Side-chain recognition between a minibinder and an AA1-like domain

The binder covered a patch of strands and loops on an AA1-like domain-containing protein from Eurotiales, a surface that mixed aromatic, polar and charged side chains. Its own contacts came mainly from its third and fourth helices.

Target sequence: MQFTNTAALACALFSSIGLAAPRESAWGSVATVQLANDHSGANANVNIPVDGEKRSVQELWGHTAVAEHGLVFASSTQLTAFKQTTSCTFTKGDKVEATLNAQKTWASFGGVVDLCDAYIVCECDL

Starting binder, 79 residues: DKEIVRKFKQIEKKAEKEDPSAMDDLGKLLDDMVKSGVPGAQNMKDMFESFQEEMKGSFKALARYANHLRQYYLINLAQ

Computed backbone of the complex, before any changes:
Amino acid sequence: MQFTNTAALACALFSSIGLAAPRESAWGSVATVQLANDHSGANANVNIPVDGEKRSVQELWGHTAVAEHGLVFASSTQLTAFKQTTSCTFTKGDKVEATLNAQKTWASFGGVVDLCDAYIVCECDL
Amino acid sequence: DKEIVRKFKQIEKKAEKEDPSAMDDLGKLLDDMVKSGVPGAQNMKDMFESFQEEMKGSFKALARYANHLRQYYLINLAQ
Repeated sequence: MQFTNTAALACALFSSIGLAAPRESAWGSVATVQLANDHSGANANVNIPVDGEKRSVQELWGHTAVAEHGLVFASSTQLTAFKQTTSCTFTKGDKVEATLNAQKTWASFGGVVDLCDAYIVCECDL
Repeated sequence: DKEIVRKFKQIEKKAEKEDPSAMDDLGKLLDDMVKSGVPGAQNMKDMFESFQEEMKGSFKALARYANHLRQYYLINLAQ
């Protein structure tokens, strides 16, 4: 019966799947991203859809504890809830200010920076 | 794993009290976790090296960072 030969190959494929399970796509999930001002101790979490859409940091954090008069100040950022293939990037103009993913879930901005004109994008990084 | 969580909490408390040994304690904990093969420990150590360079002298940052690494450990343990 060819089934036993197919089962042997299927077991090898099944073992590969079991040992090296494909990383789950983060598309359509939600990532939780924190901004922190490490000098003041202020911090806030925001949920960001993993959909590749560019979003204003001021709109997302402008009414949170890291905002002063609607301006957003932060010195660090972190992913607090996320799928393993999530990548979130902060940009200011053409400059990448920080990138977060499953291997680097905390990043510094290199001091307290004004992010009110910055953007964040969260996407799947397979 | 309960002992690793306790050590992260103790480091956070030391940082809140501005205990100068807190930074070294965190470095030692991460080194021990790497040697023991704890999942995600090398990523934590790599992040910690960046943290030390950029946030040295801030006990508030250290307390928050120790809490973050505790949550990251729990996330990797659940994976």

Each step mutated the reference, meaning the best design up to that point. All structures and binding changes were computed rather than measured.

1. The first step combined R to E at position 64 with Y to F at position 72, both in helix 4. R64 had formed a salt bridge with target D38, while Y72 had hydrogen-bonded to the backbone of target A102 and rested against T105. Predicted binding deteriorated sharply versus the reference, and no reliable pose emerged. Charge repulsion or the missing hydroxyl could have contributed.

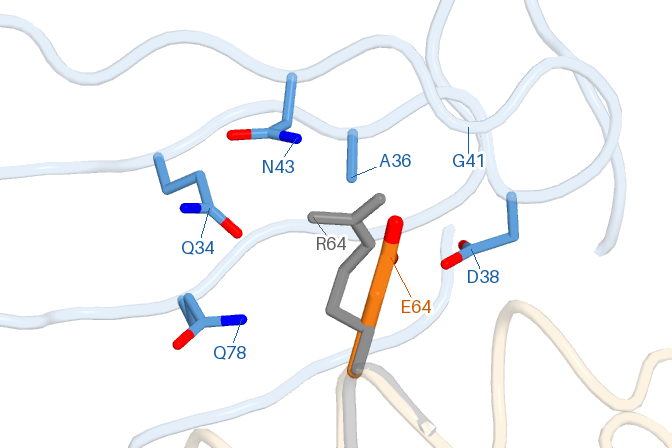
R to E at position 64, overlaid on the earlier pose, with the old side chain gray, the new one orange and target residues, including D38, blue. Only one of the repeated predictions is pictured each time, with dashes for its possible hydrogen bonds; the discussion ignores those that don't recur across predictions.

2. H to E at position 68 replaced a helix 4 residue that lay against target Q78 and T105 and hydrogen-bonded to both. The variant was predicted to associate far less readily than the reference and could not be placed with confidence. Glutamate probably could not reproduce the ring's combination of packing and hydrogen bonding.

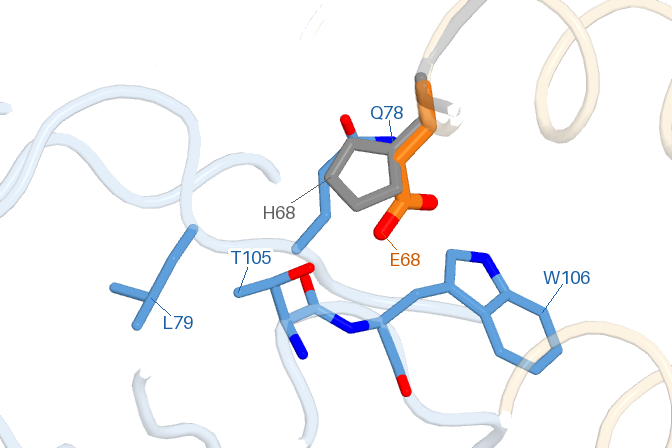
H to E at position 68, overlaid on the earlier pose, near target Q78 and T105.

3. R to E at position 64 was next made alone, reversing the charge paired with target D38. It greatly weakened modelled binding, again leaving the pose uncertain. This mutation was thus damaging by itself, plausibly because it brought two carboxylates together.

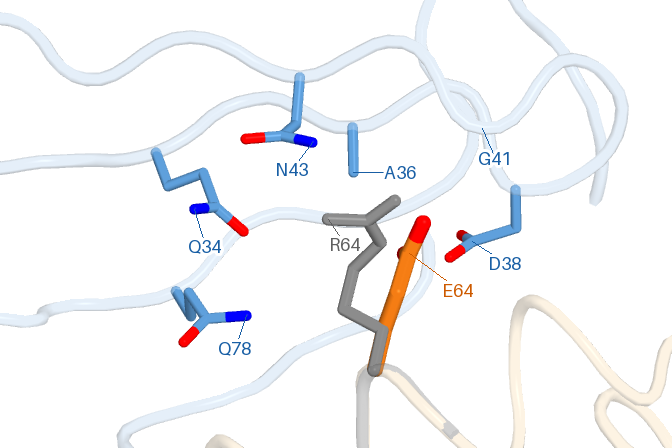
R to E at position 64, overlaid on the earlier pose, near target D38, G41 and N43.

4. M to G at position 47 came with I to N at position 75. M47, in helix 3, had lain across target K104, T105 and W106, while I75, in helix 4, had grazed target F82 and Q84. Computed binding fell far below that of the reference, with no dependable pose. Both mutations removed nonpolar surface, so either could have been responsible.

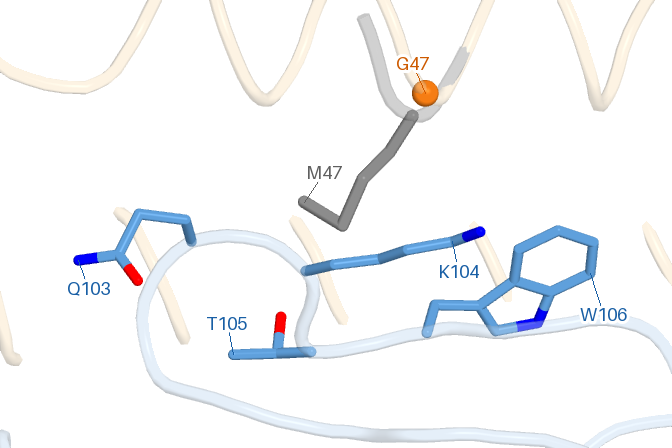
M to G at position 47, overlaid on the earlier pose, near target K104, T105 and W106.

5. E to H at position 54, in helix 3, accompanied Y to F at position 65, in helix 4. The old residues had touched target S108 and W106, respectively. The variant was predicted to associate far more readily and became the reference. Both new residues kept the same partners, so the contacts did not explain the gain, though shedding a charge or a hydroxyl may have eased burial.

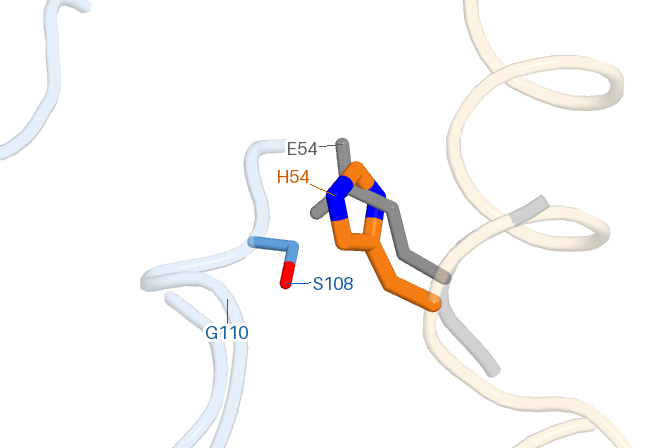
E to H at position 54, beside target S108 and G110.

6. M to Q at position 47 was paired with K to F at position 60. M47 had covered target K104 through W106, whereas K60, in helix 4, had no lasting partner. The pair greatly weakened predicted binding and gave no trustworthy pose. A polar amide may have suited the methionine's site poorly, but the two effects could not be separated.

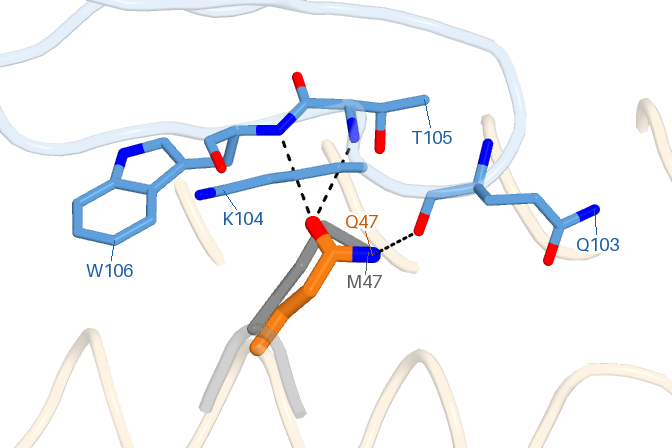
M to Q at position 47, beside target K104, T105 and W106.

7. M to G at position 47, now alone, removed the side chain spanning target K104 through W106. Modelled binding deteriorated steeply, and the binder's placement was uncertain. Glycine probably both forfeited that packing and loosened helix 3.

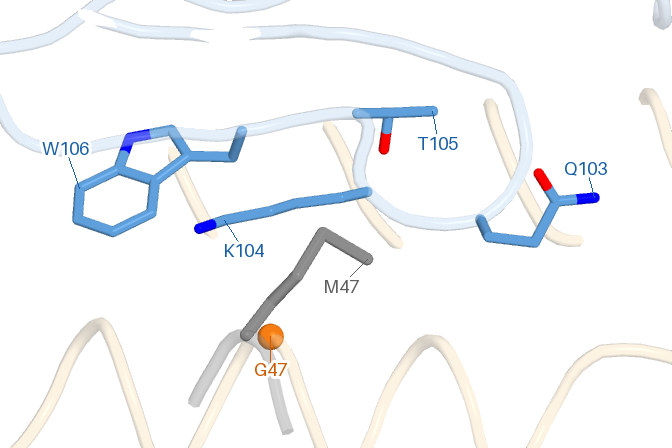
M to G at position 47, with target Q103 through W106.

8. Y to R at position 72 replaced the ring that touched target T105 and hydrogen-bonded to the A102 backbone. The variant was expected to associate less readily than the reference. Arginine reached target F82 and T105, but the hydrogen bond vanished and binder I75 lost contact with F82. These losses likely outweighed the new packing.

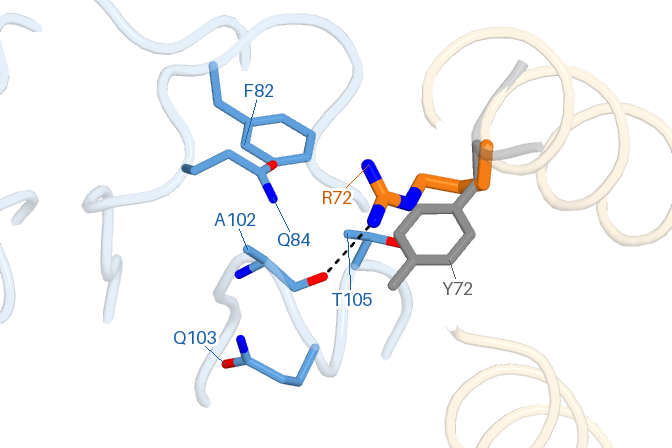
Y to R at position 72, among target F82, A102 and T105.

9. F to L at position 51 altered a helix 3 residue resting on target W106. It severely weakened computed binding, and no convincing pose remained. The smaller, branched leucine presumably could not replace an aromatic ring against the indole.

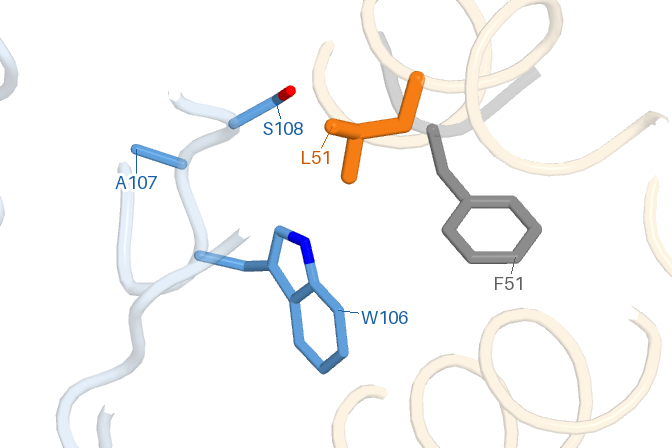
F to L at position 51, near target W106, A107 and S108.

10. F to L at position 65 changed another ring in contact with target W106. Predicted binding deteriorated versus the reference. Leucine still touched the tryptophan, but probably offered a less complementary surface.

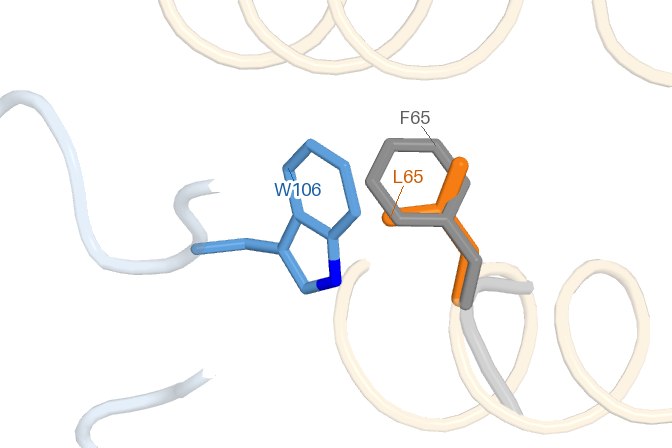
F to L at position 65, beside target W106.

11. K to I at position 60 replaced a lysine with no persistent target contact. The variant was predicted to associate more readily and became the reference. Isoleucine only brushed target D38 and G41, but binder H54 now reached target G110, and binder R64 hydrogen-bonded to the G41 backbone. The benefit may therefore have been indirect, through a small adjustment in fit.

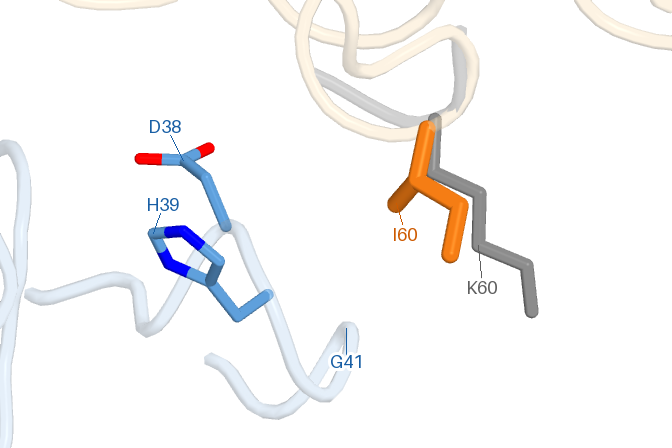
K to I at position 60, with the old binder overlaid on the new pose, near target D38 and G41.

12. F to Y at position 65 returned a hydroxyl to the ring lying against target W106. It greatly weakened modelled binding. The contact persisted, so the cost may have come from burying a polar group without a partner. This suggested that phenylalanine had supplied much of the gain in step 5.

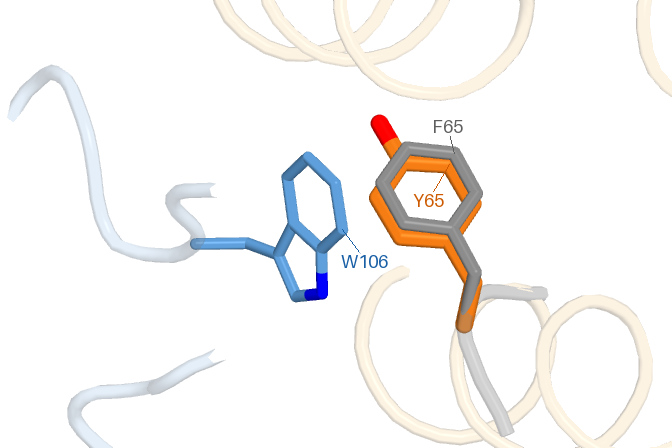
F to Y at position 65, beside target W106.

13. A to V at position 61 enlarged a helix 4 residue that sat against target D38. Computed binding deteriorated sharply. Valine still met D38, but in the binder's loop M55 lost contact with target S75, and S58 lost its hydrogen bond to the D38 backbone. The added bulk probably pushed this loop away.

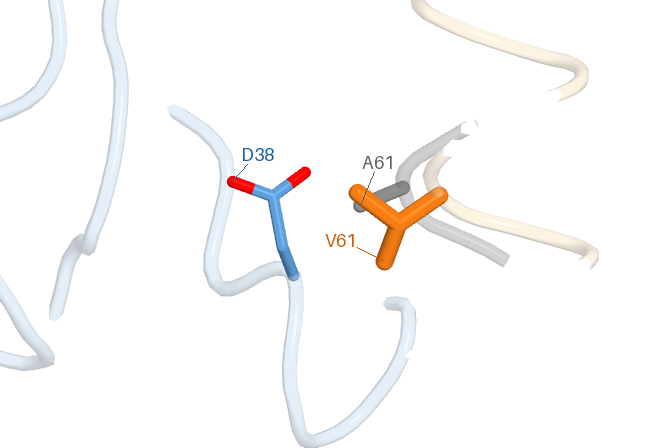
A to V at position 61, beside target D38.

14. H to Q at position 54 exchanged a ring that touched target S108 and G110. The variant was predicted to associate about as readily as the reference, which was retained. Glutamine kept only the S108 contact, suggesting that neither the ring nor its reach to G110 was essential.

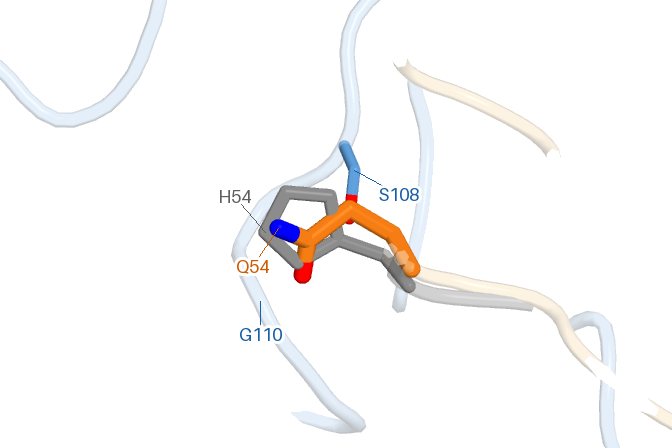
H to Q at position 54, beside target S108 and G110.

15. S to E at position 50 lengthened a helix 3 residue that had only skimmed target W106. It strengthened predicted binding and was carried forward. Glutamate formed a salt bridge with target K104, lay against W106 and S108, and hydrogen-bonded to the S108 backbone. Binder Y72 also gained a hydrogen bond to the backbone of target Q103. Added reach and complementary charge likely acted together.

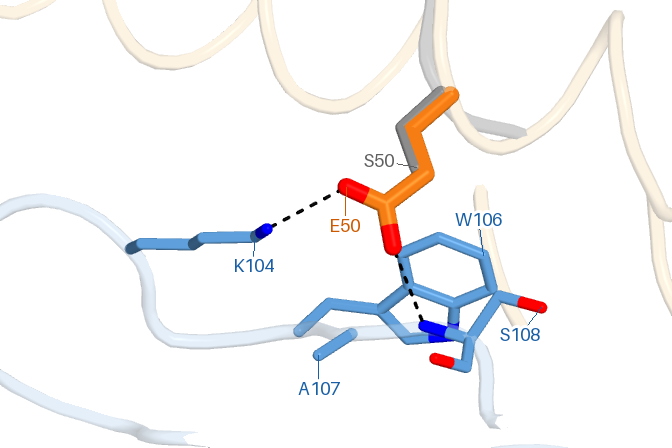
S to E at position 50, among target K104, W106 and S108.

16. E to L at position 50 was combined with F to M at position 65. E50 had engaged target K104, W106 and S108, and F65 had rested on W106. Modelled binding fell far below that of the reference. Both replacements touched W106, and binder I60 gained packing against target G41, but the salt bridge and the S108 contacts of position 50 disappeared. Those losses, the missing ring, or both could explain the decline.

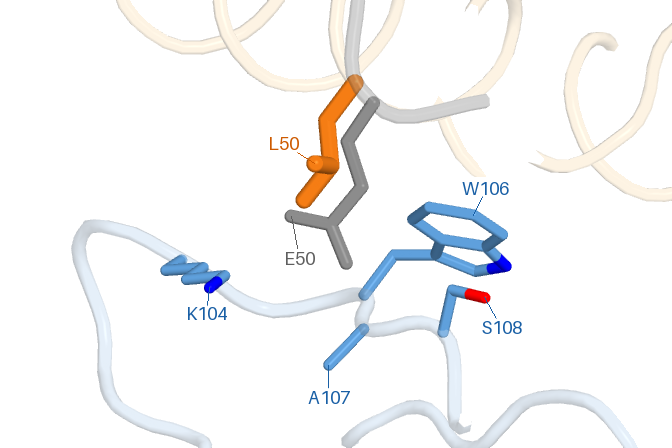
E to L at position 50, among target K104, W106 and S108.

The best design was that of step 15, predicted to bind far better than the start. It carried S to E at position 50, E to H at position 54, K to I at position 60 and Y to F at position 65.

Final binder: DKEIVRKFKQIEKKAEKEDPSAMDDLGKLLDDMVKSGVPGAQNMKDMFEEFQEHMKGSFIALARFANHLRQYYLINLAQ

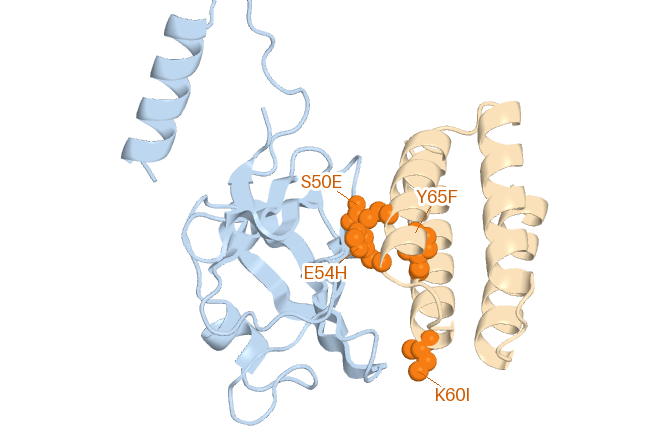
The final complex, with the target pale blue, the binder pale orange and side chains that differ from the start as orange spheres.

The predictions favored a nonpolar cluster around target W106, built from binder M47, F51, M55 and F65. Phenylalanine outperformed leucine at position 51, and both leucine and tyrosine at position 65. Around this cluster they favored specific polar partners on the binder: glutamate at 50 for target K104 and S108, histidine at 68 for target Q78 and T105, and tyrosine at 72 for the target backbone at A102 and Q103.

Near target D38, the preferred binder residues were a small alanine at 61, isoleucine over lysine at 60, and arginine over glutamate at 64, although in the final model R64 lay against target N43 without its initial salt bridge. Position 54 accepted histidine or glutamine. The main predicted liabilities were acids at 64 or 68, glycine at 47, extra bulk at 61, a hydroxyl at 65, and loss of either phenyl ring beside target W106.